# Designing a minibinder against Culicoides CSON005135

The target is the CSON005135 protein from Culicoides.

Target sequence: MKFSLIFICFSLGLLKMNFGVSAEEDPNEEKIKMAEQFAESCYGKDGTTKADFDFMFREKHLPETRPQKCLGACMHEQFETIKDNKFNRETFVALLKGVANDEKKNPVIEEMGETCEKIVEEDRCELAHKLTLCFIEVAEKHGYDFQKLQNGEI

Starting binder sequence: MSEELKEAKELHDELIVARIFAKFFYNQARKRAEEGDEEAAEAARELGELVAELEELIRVAEEEIRELEQ

The predicted pose of the binder on its target:
Amino acid sequence: MKFSLIFICFSLGLLKMNFGVSAEEDPNEEKIKMAEQFAESCYGKDGTTKADFDFMFREKHLPETRPQKCLGACMHEQFETIKDNKFNRETFVALLKGVANDEKKNPVIEEMGETCEKIVEEDRCELAHKLTLCFIEVAEKHGYDFQKLQNGEI
Amino acid sequence: MSEELKEAKELHDELIVARIFAKFFYNQARKRAEEGDEEAAEAARELGELVAELEELIRVAEEEIRELEQ
């Protein structure tokens, strides 16, 4: 039991270590490297490649092709934020709160979960895409840039 | 919201995140074990036990939250 609690704190610490990076390093590089570990099992599925990861996460573009949308779905599925072709609000909110690590942002994160849970889409890749657009819309409504929020920058 | 309910929800969030990472590392260890890595096989067994423990703790936390919200 005690070791399980230490593991939980260590896991959350790993997520949070991508914040407050010194001016000497790219503050997002550690998060991108962690995300890439999750993306590696997605390559080769639905035509997804490392180039799609680089386009979306290193060059910071929204998905433009089906393989890119499917990479988003695959990553959501590994995080269990999409499960059984449905948005898993509970897991998404828990994960994003941990990544943002800022209690002032928790109400916006809860609103993302509540608002975007209403999306219905049969295609898992299009579901992931619509979820991203929905998260952006909610964040911008409250003056946040979702990509910066997701990276813990604001 | 009561302080007890807030603490239960925070713990629940932490448990969910821990399960995500435990499952990820479990799957990585299992793949390496299938390739013959004996250290990975041991890690997969330990991570599998951790995942099961986390699932039980999550269930208990969810039940506690339901009781506190009634």

All structures and outcomes described here are computed by a model, and none is an experimental measurement.

## The nonpolar face of helix 1

Problem: In round 1, how does the binder change Ala18Trp compare with its parent, the starting design?

Solution: The two are level in silico. Ala18 only grazes target Phe7, whereas the large tryptophan ring rests against target Leu12 and Gly13. The binder repositions, and its Ile20 reaches target Phe38. The added contact brings no predicted advantage, so Ala18 stays.

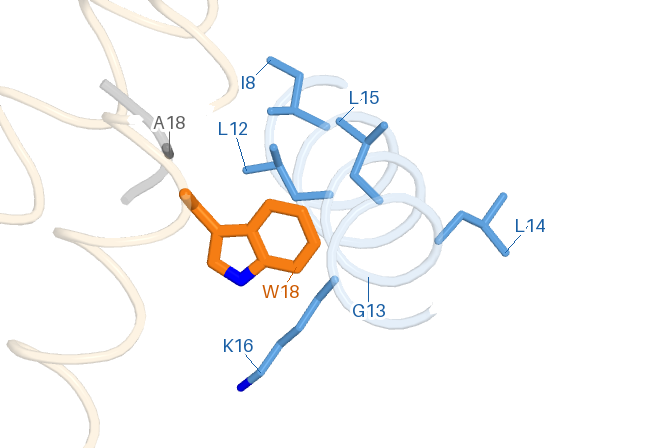
Ala18Trp near target Leu12, Gly13 and Leu15, with the old side chain gray, the new one orange and target residues blue. Throughout, dashed lines are the polar contacts of just the one model drawn; the description keeps to bonds found in a majority of the models.

Problem: What does Phe21Val do to the binder in round 2?

Solution: It underperforms in silico and is dropped. Phe21 lies against target Phe38, but the much shorter valine only brushes target Leu15. The binder moves, and its His12 gains a hydrogen bond to target Glu90. That bond apparently cannot make up for the lost contact between two aromatic rings.

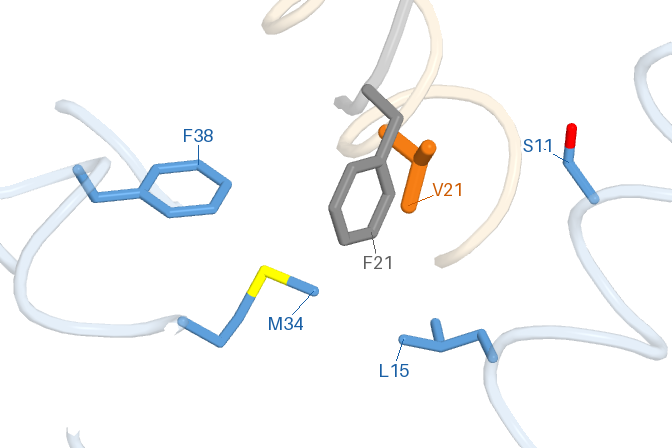
Phe21Val with target Leu15, Met34 and Phe38.

## Helix 2 and the interface margins

Problem: Round 3 reverses a charge on helix 2. How does Glu62Arg fare?

Solution: It is a predicted gain and becomes the parent. Glu62 places a negative charge near target Glu90, which is also negative, whereas arginine forms a salt bridge with it. Binder His12 also gains a hydrogen bond to Glu90. Turning repulsion into attraction is the likely benefit.

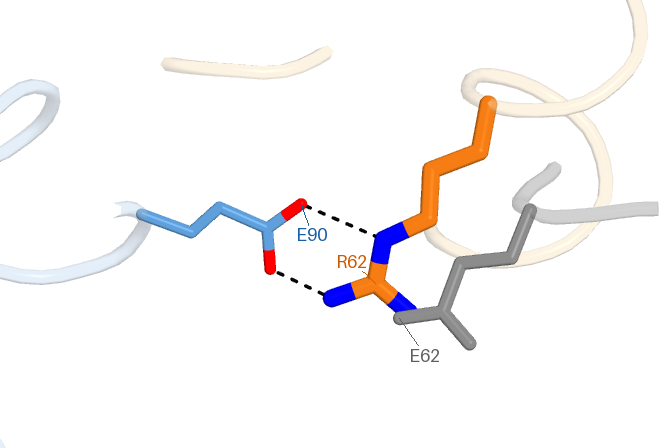
Glu62Arg beside target Glu90.

Problem: What follows from Glu53Gly, also on helix 2, in round 4?

Solution: The prediction is essentially unchanged. Glu53 has only a fleeting contact with target Met1, and glycine makes no lasting contact. This side chain seems to contribute little, and the parent is kept.

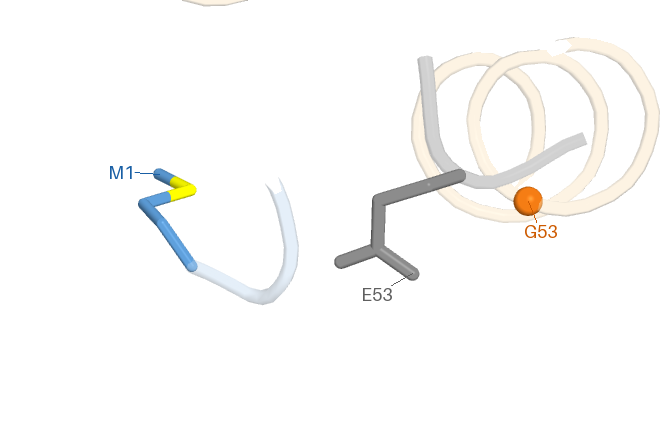
Glu53Gly near target Met1.

Problem: Round 5 turns to helix 1 with Lys31Leu. What is the result?

Solution: The variant matches the parent in silico and is set aside. Lys31 just skims target Ser41, and leucine has no regular partner on the target. A nonpolar side chain probably offers little without a surface to cover.

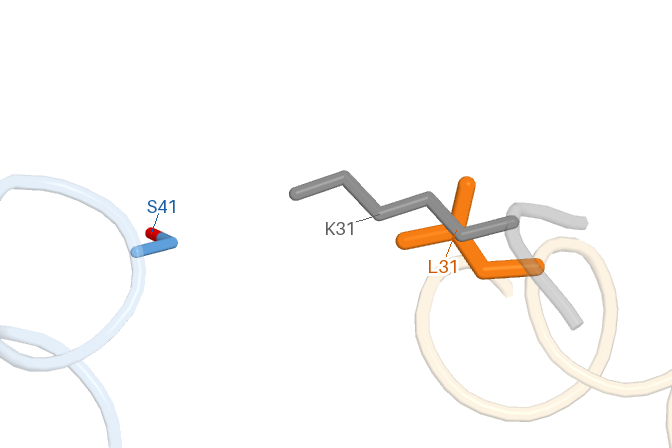
Lys31Leu near target Ser41.

Problem: How does Lys6Leu, near the start of helix 1, perform in round 6?

Solution: There is neither a predicted gain nor a loss. Lys6 forms a salt bridge with target Glu103, while leucine loses touch with the target. The ion pair may be worth little because water competes for exposed charges. The parent retains Lys6.

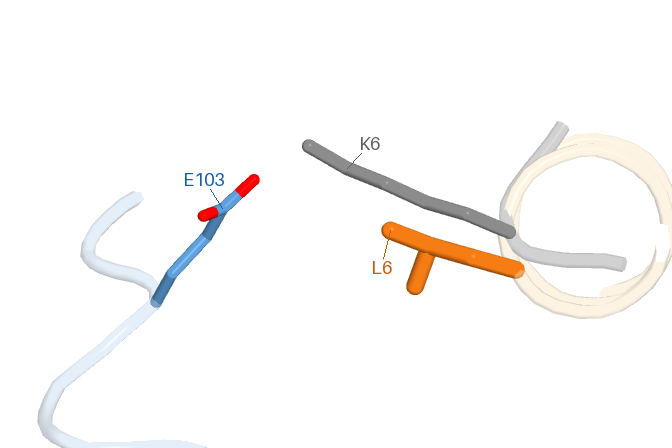
Lys6Leu near target Glu103.

## The region of target Glu90 and Lys97, and a site on helix 2

Problem: Round 7 puts an aromatic ring on helix 1. What comes of Asp13Tyr?

Solution: The predicted loss is large, and the change is discarded. Asp13 sits against target Ala94 and forms a salt bridge with target Lys97. Tyrosine touches both and hydrogen-bonds to target Glu110, but its neutral ring cannot keep the salt bridge. Binder His12 also loses its packing against target Glu90. The missing charge, the extra bulk or both may be responsible.

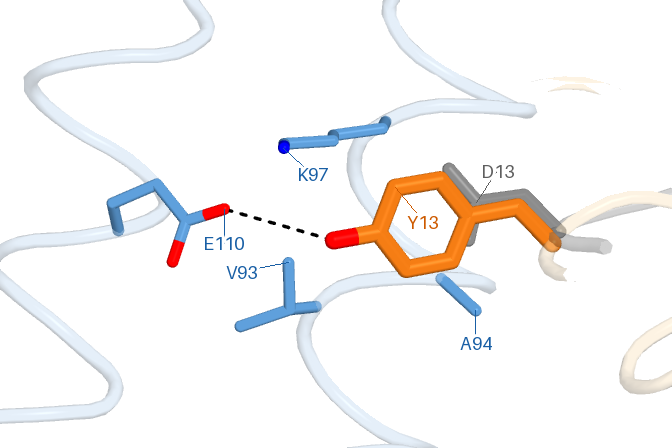
Asp13Tyr with target Ala94, Lys97 and Glu110.

Problem: In round 8, what is the effect of Leu57Val on helix 2?

Solution: It ties with the parent in silico. Neither leucine nor the smaller valine consistently reaches the target, so the interface has little to gain or lose here. Leu57 remains.

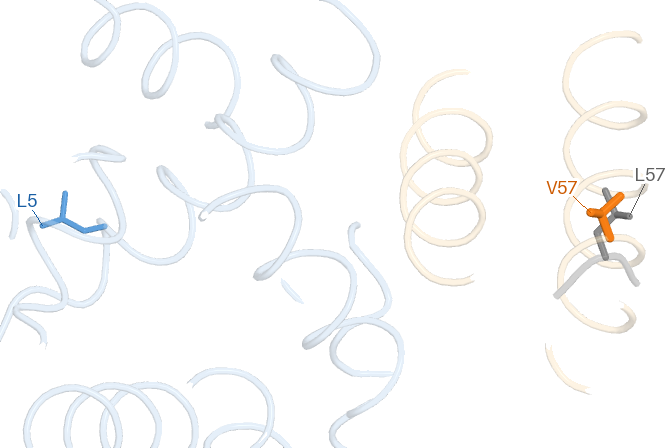
Leu57Val with target Leu5.

Problem: Back on helix 1, how does His12Lys compare in round 9?

Solution: It outperforms the parent in silico and is carried forward alongside Arg62. His12 lies against target Glu90 and hydrogen-bonds to it. Lysine preserves the packing and makes a salt bridge instead. Histidine is mostly uncharged at neutral pH, so lysine's full positive charge probably suits the carboxylate better.

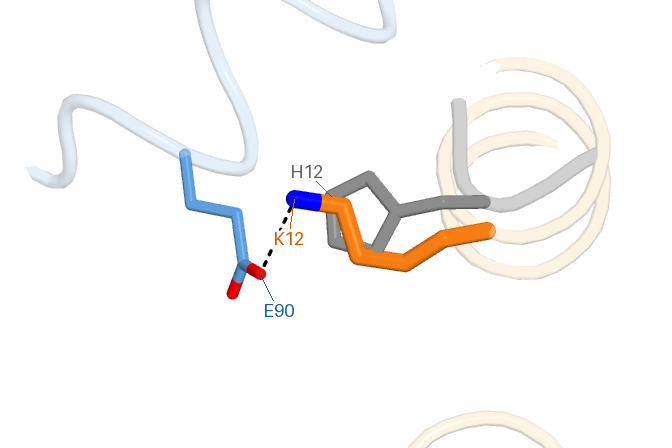
His12Lys beside target Glu90.

## Along helix 1

Problem: Round 10 removes a single carbon with Ile20Val. What happens?

Solution: The computed outcome is about the same. Ile20 nestles among target Phe38, Phe79, Thr91 and Leu95, of which valine keeps only Phe79. The binder settles differently, bringing its Val17 against Leu95, which may offset the lost packing. The parent keeps Ile20.

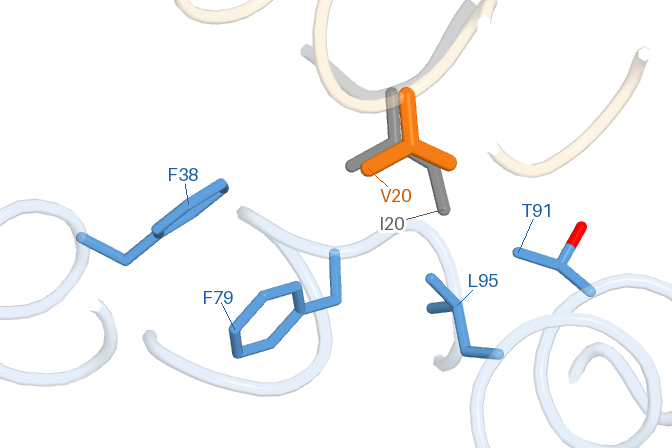
Ile20Val among target Phe38, Phe79, Thr91 and Leu95.

Problem: In round 11, how does Lys6Leu fare in a parent that now carries Lys12?

Solution: It is again neutral in silico and is not adopted. The salt bridge to target Glu103 disappears, leucine finds no replacement partner, and this time the binder shifts. The bridge appears dispensable in both backgrounds.

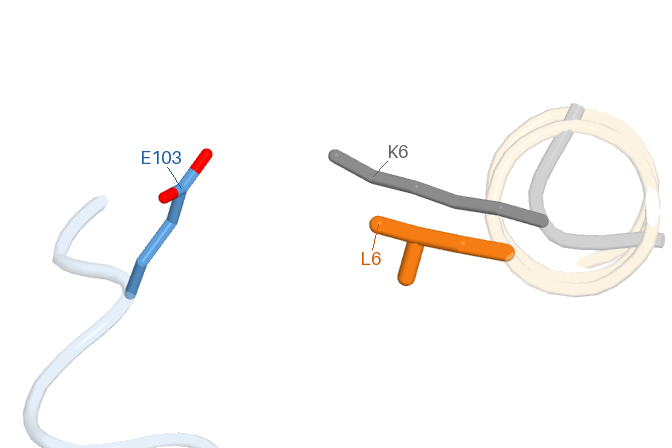
Lys6Leu alongside target Glu103.

Problem: What does the swap from nonpolar to polar in Leu11Ser bring in round 12?

Solution: No clear predicted difference emerges. The binder's placement alters, but neither leucine nor serine holds a contact with the target. Position 11 appears to lie outside the binding surface, and Leu11 stays.

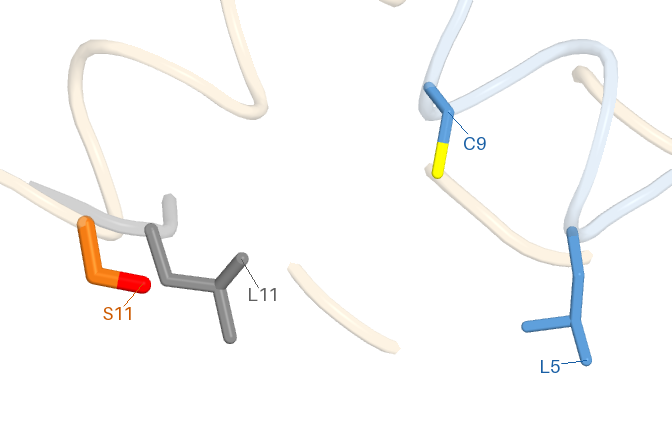
Leu11Ser with target Leu5 and Cys9.

Problem: Round 13 lengthens a polar side chain with Asn27Arg. Where does that leave the design?

Solution: The result is a predicted gain, and Arg27 joins Lys12 and Arg62 in the parent. Asn27 has no stable contact with the target. Arginine hydrogen-bonds to both the backbone and the side chain of target Gln78, in a loop-adjacent stretch of helix. Its length and multiple hydrogen-bond donors probably let it bridge a gap that asparagine cannot.

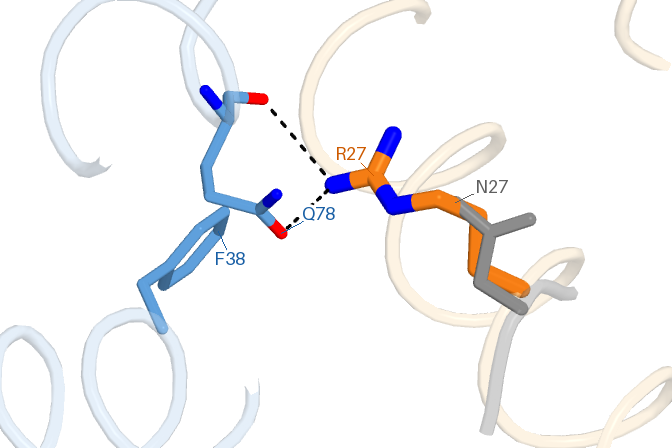
Asn27Arg with target Gln78 and Phe38.

Problem: One helical turn away, how does Lys23Arg perform in round 14?

Solution: It draws level with the parent in silico. Both side chains lie against Glu80, in a target loop, and form a salt bridge with it. Arginine also avoids lysine's close approach to the positive target Lys83, without apparent benefit. Either base seems to serve, and Lys23 is retained.

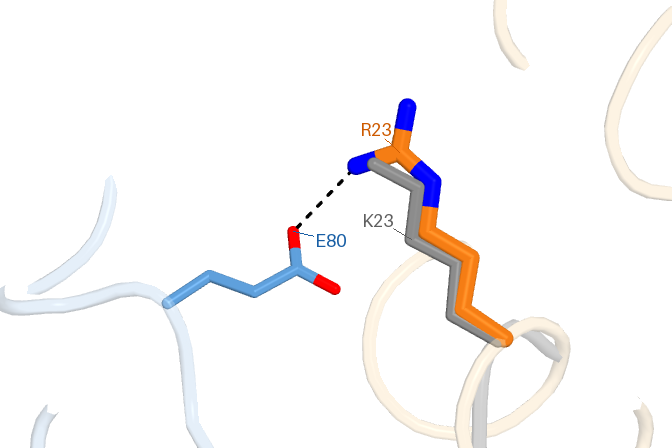
Lys23Arg beside target Glu80.

Problem: With Arg27 in place, what does Ile20Val do in round 15?

Solution: Once more the prediction hardly moves. Valine keeps target Phe79 but gives up Phe38, Thr91 and Leu95. As the binder readjusts, its Val17 meets target Leu95 and its Leu54 leaves target Ile8. The patch seems to tolerate a slightly smaller side chain, though Ile20 stays in the parent.

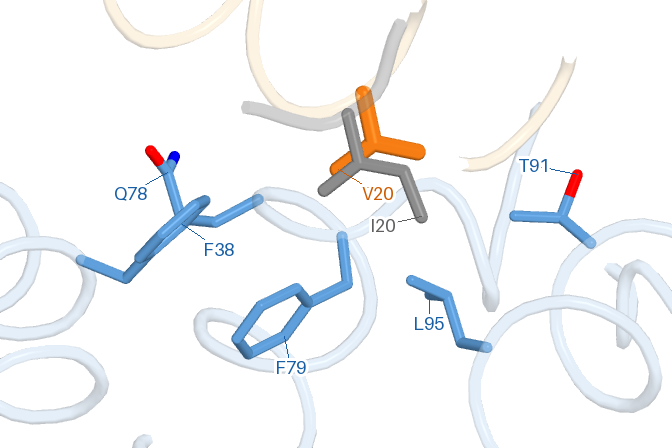
Ile20Val with target Phe38, Gln78, Phe79, Thr91 and Leu95.

## Helix 2 and the target's N-terminal helix

Problem: Round 16 adds a positive charge to the binder with Leu47Arg. What is the effect?

Solution: The variant is on a par with the parent in silico. Neither residue engages the target consistently, although the binder moves and its Leu50 comes against target Ile8. Unlike Arg27 and Arg62, this arginine finds no partner, and it is not kept.

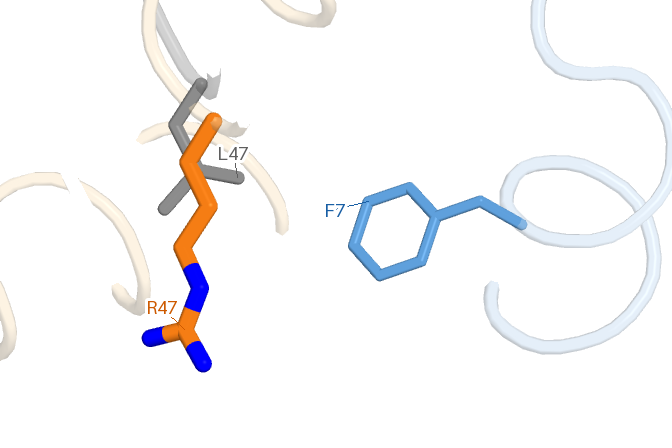
Leu47Arg with target Phe7.

Problem: At the neighboring position, how does Glu46Leu fare in round 17?

Solution: Its predicted performance is much like the parent's. The binder sits somewhat differently, but leucine, like glutamate, makes no persistent target contact. The new nonpolar surface apparently goes unused, so Glu46 remains.

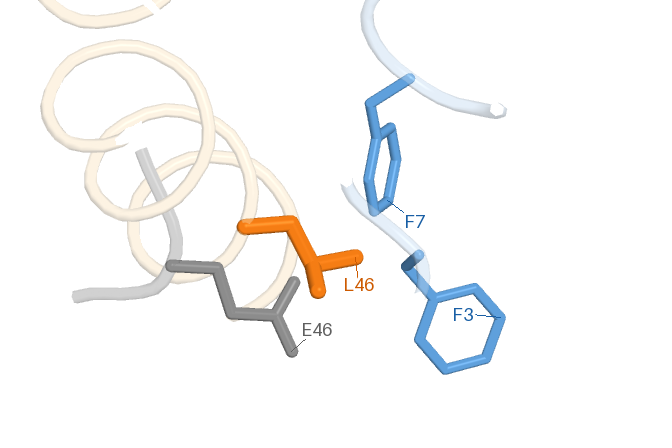
Glu46Leu with target Phe3 and Phe7.

Problem: What does the smaller substitution Glu46Ala yield in round 18?

Solution: This too is a tie in silico, and the parent stands. Alanine also stays clear of the target, while binder Ala18 picks up a contact with target Leu12. Acidic, bulky nonpolar and small residues all fare alike at position 46, suggesting that it plays little part in the interface.

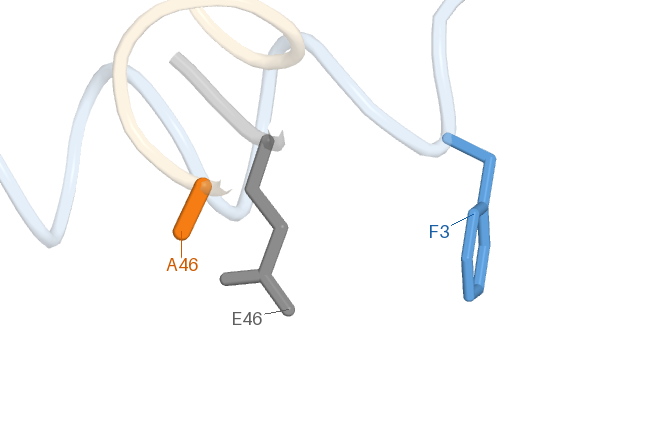
Glu46Ala with target Phe3.

## The complex and what the target wants

The best design comes from round 13 and carries His12Lys, Asn27Arg and Glu62Arg. It outperforms the starting design by a wide margin in silico, and its interface is predicted with confidence.

Final binder sequence: MSEELKEAKELKDELIVARIFAKFFYRQARKRAEEGDEEAAEAARELGELVAELEELIRVAREEIRELEQ

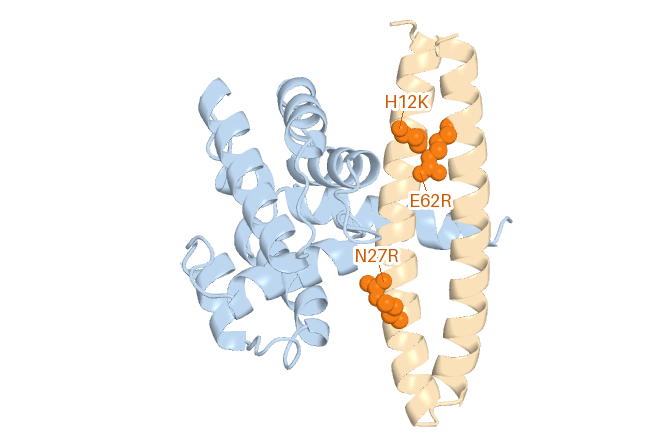
The whole final complex, with the target pale blue, the binder pale orange and the side chains that differ from the start as orange spheres.

The predictions favor a nonpolar stripe along binder helix 1. Ile16 and Val17 cover target Ala94, Ile20 sits among target Phe38, Phe79, Thr91 and Leu95, Phe21 meets target Met34 and Phe38, and Phe24 meets target Gln37 and Phe38. Position 21 prefers its aromatic ring to valine, whereas position 20 accepts either isoleucine or valine. Positions 16, 17 and 24 are untested, as is Leu54 on helix 2, which touches target Ile8.

Around that stripe, the predictions favor polar side chains matched to specific partners. Binder Lys12 and Arg62 supply positive charge to target Glu90, Arg27 donates hydrogen bonds to target Gln78, and lysine or arginine at position 23 pairs with target Glu80. Position 13 is better served by the small, acidic aspartate, facing target Lys97, than by tyrosine.

The computed results argue against a negative charge at binder position 62, tyrosine at 13 and valine at 21. The changes tried at positions 6, 11, 18, 31, 46, 47, 53 and 57 make little difference. Each predicted gain instead comes from giving a long, positively charged side chain an acidic or polar partner on the target.